# A minibinder on the strands and loops of chorismate lyase

The surface covered by this 68-residue minibinder was a patch of β-strands and adjoining loops on chorismate lyase from Pseudomonadota, with hydrophobic side chains lying among basic ones. All structures and binding effects described here were computed, not measured.

Target sequence: MSVGVVWSGHCPPSWPVWARNWVSTPGSLTQRLVRLDKGFKVEPVALGNVLIKHAPRVRGLGMSGQMMRQRLVRLHVNNVPVVLAQTLVEMDGPVNDWHFWRGLGTRSLGTVLFSDPQVKRGKLYFARLPLQQPWVQRLLPPEMKADMNRLGSGRVWYARCARFTRKPNRTPLWVMEVFLPQLEYYL

Starting binder: VIRYGSYPTPEEDAEELAIFHKLKPIGDRLQRALAEAEAAGASEEVIEDIRALIAEHEELERQNFFVL

Backbone model:
Amino acid sequence: MSVGVVWSGHCPPSWPVWARNWVSTPGSLTQRLVRLDKGFKVEPVALGNVLIKHAPRVRGLGMSGQMMRQRLVRLHVNNVPVVLAQTLVEMDGPVNDWHFWRGLGTRSLGTVLFSDPQVKRGKLYFARLPLQQPWVQRLLPPEMKADMNRLGSGRVWYARCARFTRKPNRTPLWVMEVFLPQLEYYL
Amino acid sequence: VIRYGSYPTPEEDAEELAIFHKLKPIGDRLQRALAEAEAAGASEEVIEDIRALIAEHEELERQNFFVL
């Protein structure tokens, strides 16, 4: 999945201005989207377990290939998807500090992550993902998928990833977010 | 296994993990064998045989898991 993807601890200056602005959002992305006051909504798309074969090769993310619990959601503003998100939690561990994760429903994980004093967020990492990135393709609505095929090769997804840990056992959770070009309208 | 509205049951999780714990050591051994064969300058035939076993192992993974 991540073979050939380069993750960087800084947002490359060559990225479009809208992408650099959004991926670098300080603090809670959810809070920023809610503050637009244009009808923020979380749409859960897929819940399940996945085998990660190729974890990001970034020391600060600390992800290894293994079985993970996965949550895939679309974030909407004004009934338009603007962010596609993947959350991963390790299955093979002694205690799951993220016990409430299963019951999120349509709630934003971002609200929980920034309001819980036991949660710590690691450094943000940034990457361009290939257009055919499987978890992104899973999240694209059919009409967007058709448009992306028409737009041709060379298109990429602008993404960020962060590692979160939660006490007492410092169980890791990763959030990867793809920022869609519709976000340019809200700068 | 992917579902709308709920995660797999603890019993389903345990079944998937049991299969994963059986398959992972085999995959690790195959990757190590490939790396050693490449470092030793093994023939193309030997390398291709190891890669074929890796492909069979990957198919078992796809049969049992949703792979990313």

The binder's N-terminal strand paired with the backbone of target L47 and N49, and its C-terminal loop with that of L51 and K53. Its first helix lay across target N49, M67 and M91. Each mutant was compared with the parent sequence, the best design up to that point.

## 1. D13S/V67F

The D13S/V67F mutant was expected to be a much weaker binder and was set aside. In the first helix, D13 had formed salt bridges with target R69 and R102, touched M91 and hydrogen-bonded to N49. Serine kept only the bond to N49. F67 met target L51 and K53 as valine had, although binder L68 lost its backbone bond to K53. The missing charge was a plausible cause, but V67F may have contributed.

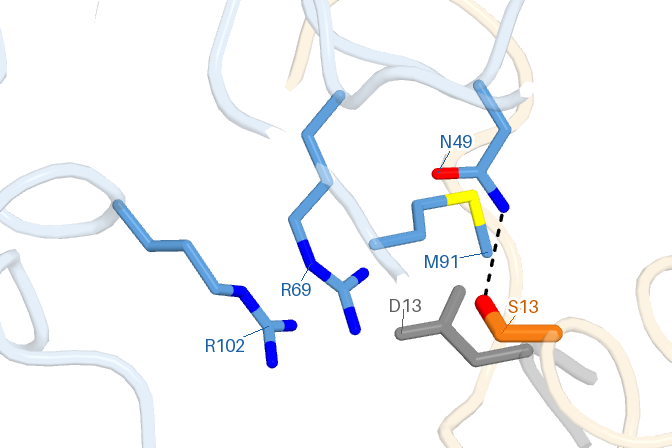
D13S near target N49, R69, M91 and R102, with the old side chain gray, the new one orange and target residues blue. These views use one predicted model apiece and draw its polar contacts as dashes; some don't hold up in repeat predictions, and the text doesn't count them.

## 2. Y7V/P8S/L17W/E61Q

Y7V/P8S/L17W/E61Q was also expected to bind far more weakly than the parent sequence. It could not be placed reliably on the target, so only the old contacts offered clues. Binder Y7 had rested against target L47, W101 and R102, P8 against G48, and L17 against M67 and M91, while E61 had paired with K53. A smaller side chain, a looser loop, added bulk or a lost charge could each have mattered.

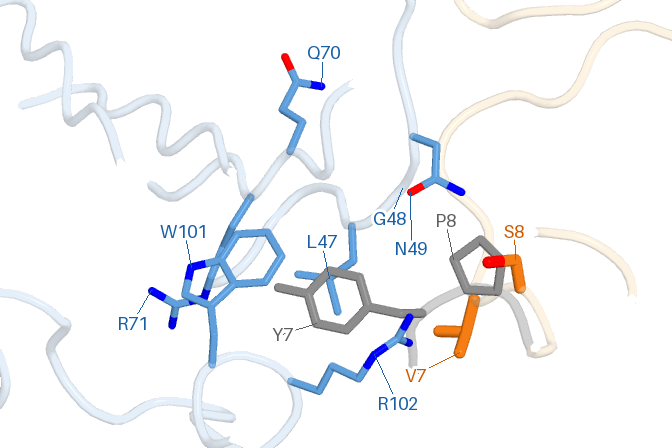
Y7V and P8S laid onto the earlier pose, near target L47, G48, W101 and R102.

## 3. Y4E/S6I/D13W/H21N

A much weaker binder was expected from Y4E/S6I/D13W/H21N, and its position on the target was uncertain. Tryptophan could not supply the charge that D13 had offered the target arginines. The mutations also replaced Y4, which had touched target V45, and H21, which had hydrogen-bonded to D92. Binder S6 had only grazed L47.

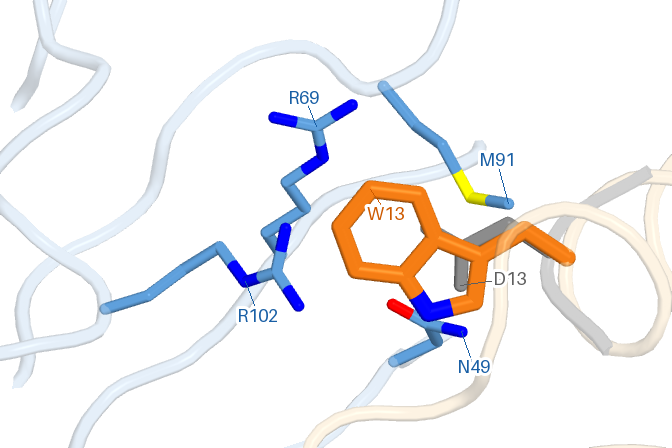
D13W with target N49, R69, M91 and R102.

## 4. E61D/F66Y

E61D/F66Y was expected to bind about as well as the parent sequence, which was retained. In the second helix, the shorter D61 still reached target L51 and formed the salt bridge with K53. Binder Y66 preserved the contact with V50 and the backbone bond to L51. The N-terminal strand lost its backbone pairing while binder Y7 gained a hydrogen bond to target W101, with little net effect.

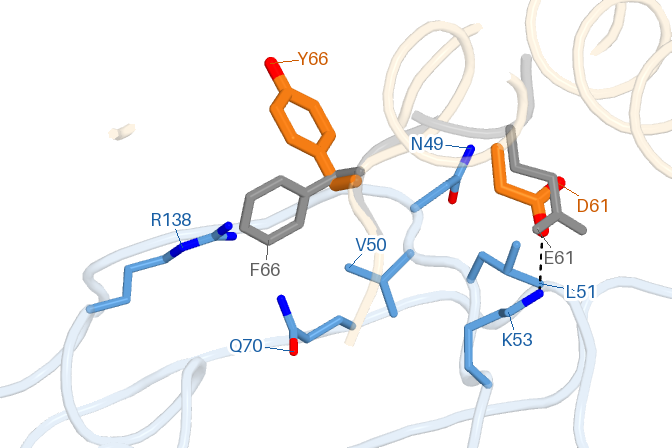
F66Y and E61D with target V50, L51, K53 and nearby residues.

## 5. I2N/R3M/D13V/H21K

With I2N/R3M/D13V/H21K, the design was expected to be a far weaker binder, and no dependable complex emerged. Binder I2 had lain along target A46, L47 and G48, and R3 had bonded to L47 through its backbone. Valine removed the acid facing the target arginines, and lysine replaced the histidine bonded to D92. Their separate effects could not be distinguished.

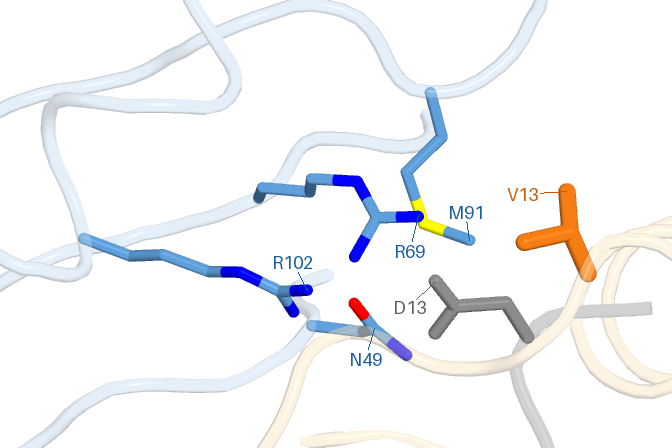
D13V with target N49, R69, M91 and R102.

## 6. Y7I/L68H

Y7I/L68H was expected to be neither a stronger nor a weaker binder, and was not adopted. Binder I7 kept target L47 and R102 but lost W101. At the C-terminus, H68 traded contact with I52 for W135 while retaining V50 and the backbone bonds to L51 and K53. The N-terminal strand again lost its pairing, suggesting that this pairing contributed little.

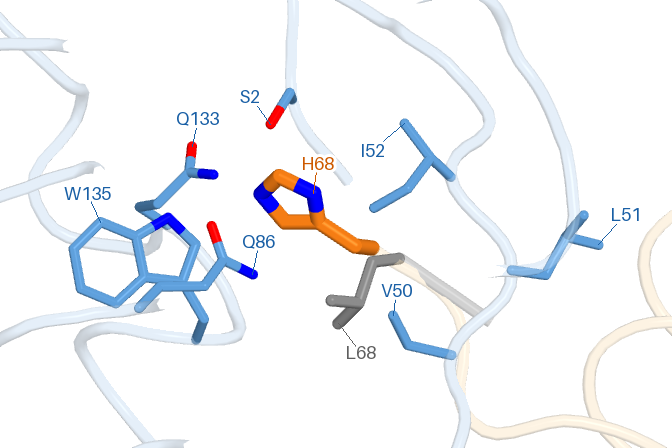
L68H with target V50, L51, I52, W135 and nearby residues.

## 7. S6T/E16S/F20E/F65L

The S6T/E16S/F20E/F65L mutant was expected to be a much weaker binder. Its binding mode was unresolved. Binder E16 had hydrogen-bonded to target N49 and touched M67, while F20 and F65 had both covered L51 and M67. Placing a charge on this hydrophobic patch while shrinking the side chains around it may have been costly. S6T lay at the margin of the interface.

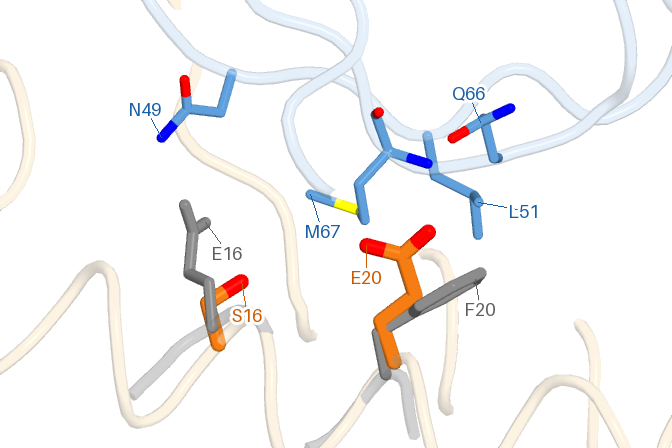
F20E and E16S laid onto the earlier pose, near target N49, L51, Q66 and M67.

## 8. L17I/V67I

L17I/V67I was expected to be a weaker binder and was discarded. Binder L17 had reached both target M67 and M91, whereas isoleucine, which branches closer to the backbone, reached only M91. I67 kept valine's contacts with L51 and K53, and binder V1 lost its backbone bond to N49. Poorer coverage of the methionines was a reasonable explanation, though neither mutation was tested alone.

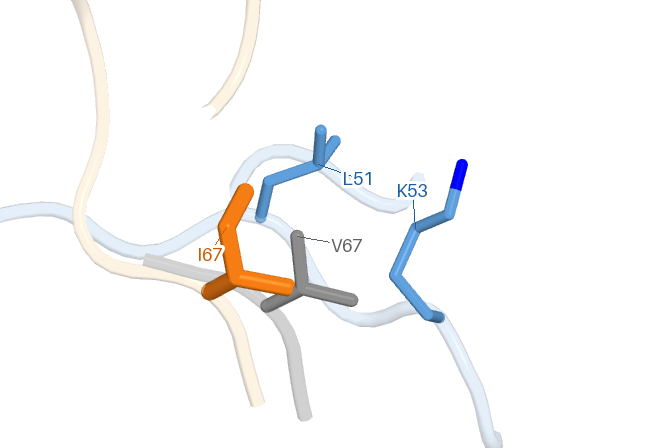
V67I with target L51 and K53.

## 9. D13Q/V67I

A far weaker binder was expected for D13Q/V67I, which found no well-defined position on the target. Glutamine can form hydrogen bonds but cannot replace aspartate's salt bridges to target R69 and R102. Because V67I had accompanied a smaller loss in the previous mutant, suspicion fell mainly on D13Q.

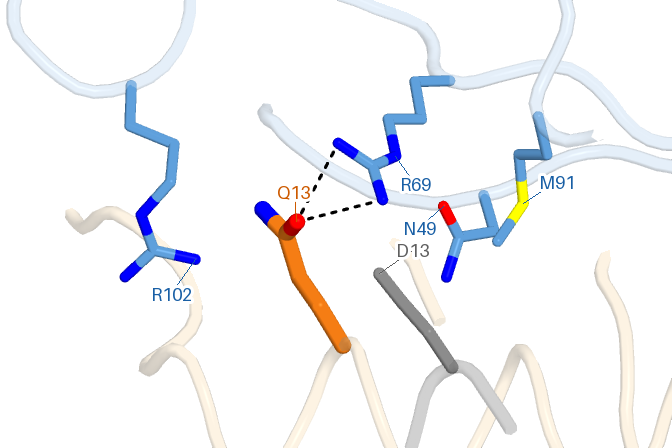
D13Q with target N49, R69, M91 and R102.

## 10. R3N/D13E

R3N/D13E was expected to be a comparable binder, so the parent sequence stood. E13 reproduced aspartate's interactions with target N49, R69, M91 and R102. Binder N3 kept the backbone bond to L47, and binder K24 gained contact with Q66. Set beside the neutral replacements for D13, this suggested that negative charge mattered more than exact side-chain length.

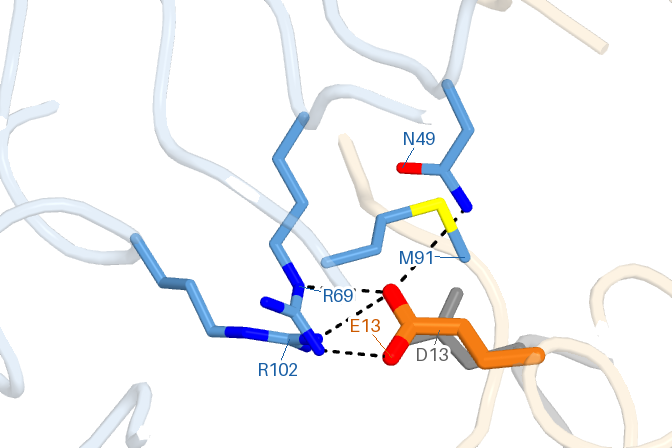
D13E with target N49, R69, M91 and R102.

## 11. I2Y/Y7W

The I2Y/Y7W mutant was expected to be a stronger binder and became the parent sequence. W7 kept tyrosine's contacts with target L47, W101 and R102, extended to G48, R69, Q70 and R71, and hydrogen-bonded to the R102 backbone. Binder Y2 made no lasting contact where isoleucine had touched the target strand. The broad indole ring, which suits the flat faces of arginines, was therefore the likelier source of the gain, although the mutations were not separated. In this design, binder D13 kept its salt bridge to R69 but no longer paired with R102.

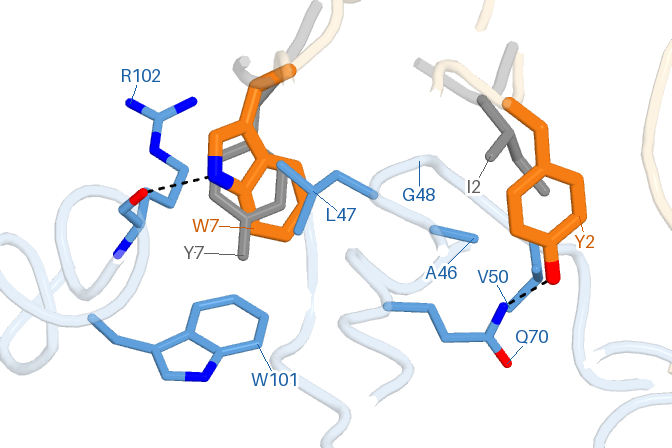
Y7W and I2Y with target A46, L47, G48, Q70, W101 and R102.

## 12. S6E/F66G

Against the new parent sequence, S6E/F66G was expected to be a weaker binder and was dropped. E6, like serine, only brushed target L47. G66 kept the backbone bond to L51 but had no side chain to cover V50. That loss, or glycine's greater flexibility, may have explained the result.

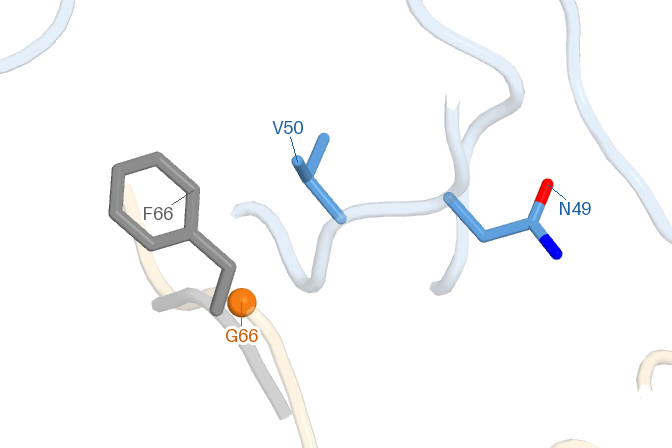
F66G with target N49 and V50.

## 13. D13Y/F20K/F66L/L68F

D13Y/F20K/F66L/L68F was expected to bind much more weakly, and the modelled complex was unreliable. Tyrosine removed the acid paired with target R69, while lysine put a charge where F20 had covered L51 and M67. Both echoed earlier unfavorable mutants. The effects of F66L beside target V50, and of L68F beside V50, I52 and P134, could not be judged separately.

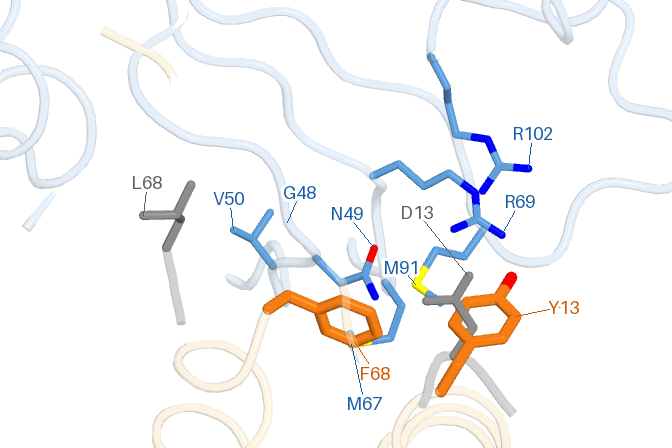
L68F and D13Y laid onto the earlier pose, near target N49, V50, M67, R69, M91 and R102.

## 14. Y2N/L68Y

Y2N/L68Y was expected to be an equivalent binder and was not carried forward. Binder position 2 stayed clear of the target. Y68 kept leucine's contacts, reached target W135, hydrogen-bonded to Q70 and R138, and added a backbone bond to H54. The contacts did not explain why this broader interface brought no predicted gain.

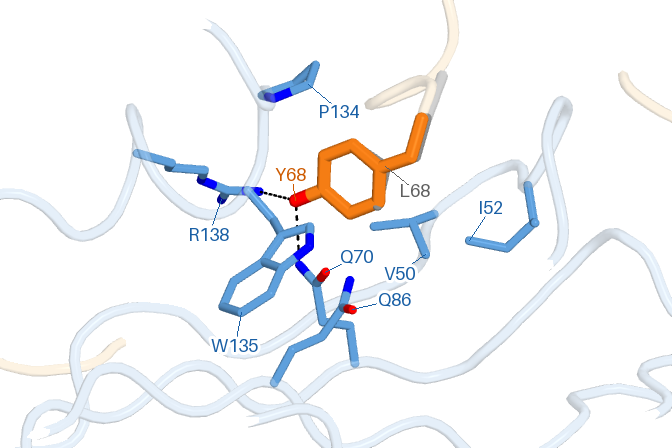
L68Y with target V50, I52, Q70, P134, W135 and R138.

## 15. F20H/E48A/F66D/L68D

F20H/E48A/F66D/L68D was expected to be a stronger binder and replaced the parent sequence. Binder D66 still touched target V50 and bonded to the L51 backbone, and it added a salt bridge to R138. D68 gave up V50 and I52 but kept P134 and its backbone pairing. It also touched W135 and hydrogen-bonded to Q133 and the W135 backbone. Binder H20 retained target Q66 and M67 but lost L51, and binder position 48 made no lasting contact before or after. The aspartates plausibly suited the hydrogen-bond donors and positive charge around this target helix, but no mutation could be credited alone.

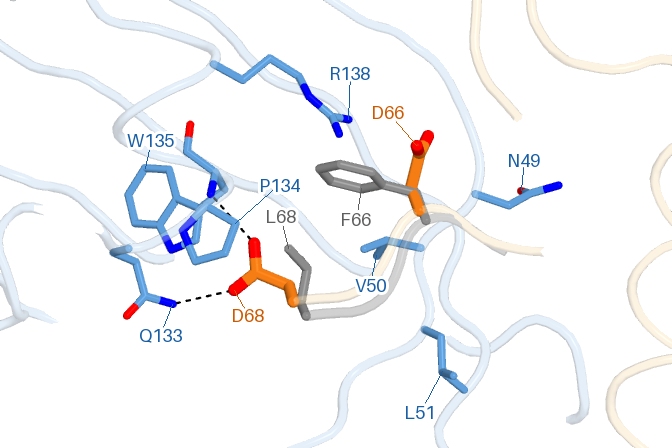
L68D and F66D with target V50, L51, Q133, P134, W135 and R138.

## The resulting design

The best design combined I2Y/Y7W with F20H/E48A/F66D/L68D. It was expected to be a much stronger binder than the starting sequence, and its interface was predicted with confidence.

Final binder: VYRYGSWPTPEEDAEELAIHHKLKPIGDRLQRALAEAEAAGASEEVIADIRALIAEHEELERQNFDVD

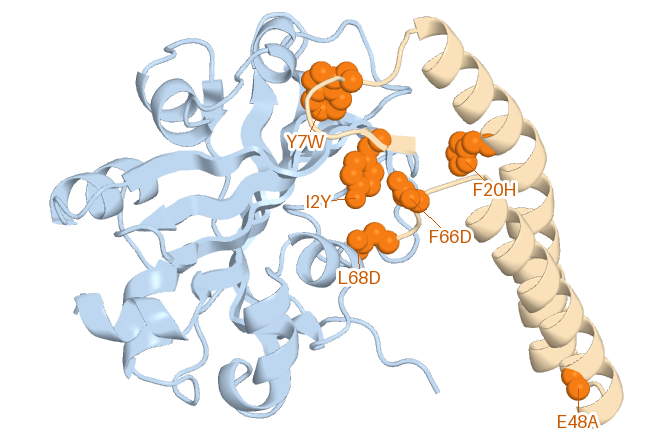
The final complex, with the target pale blue, the binder pale orange and side chains that differ from the start as orange spheres.

## What the target favored

The predictions favored an acid at binder position 13, facing target N49 and R69, and tryptophan at position 7, between L47, R69 to R71, W101 and R102. Leucine at 17 and a ring at 20 covered the methionine patch, with F65 and V67 against target L51. Binder E16, H21 and an acid at 61 supplied polar partners for target N49, D92 and K53, respectively. The C-terminal loop paired with the backbone of target L51 and K53, and the best design carried aspartates at 66 and 68, directed toward target R138, Q133 and W135. Binder position 2 needed no target contact.

The predictions argued most consistently against a neutral residue at 13. They also disfavored glutamate or lysine at 20, isoleucine or tryptophan at 17 and glycine at 66, although each appeared only alongside other mutations.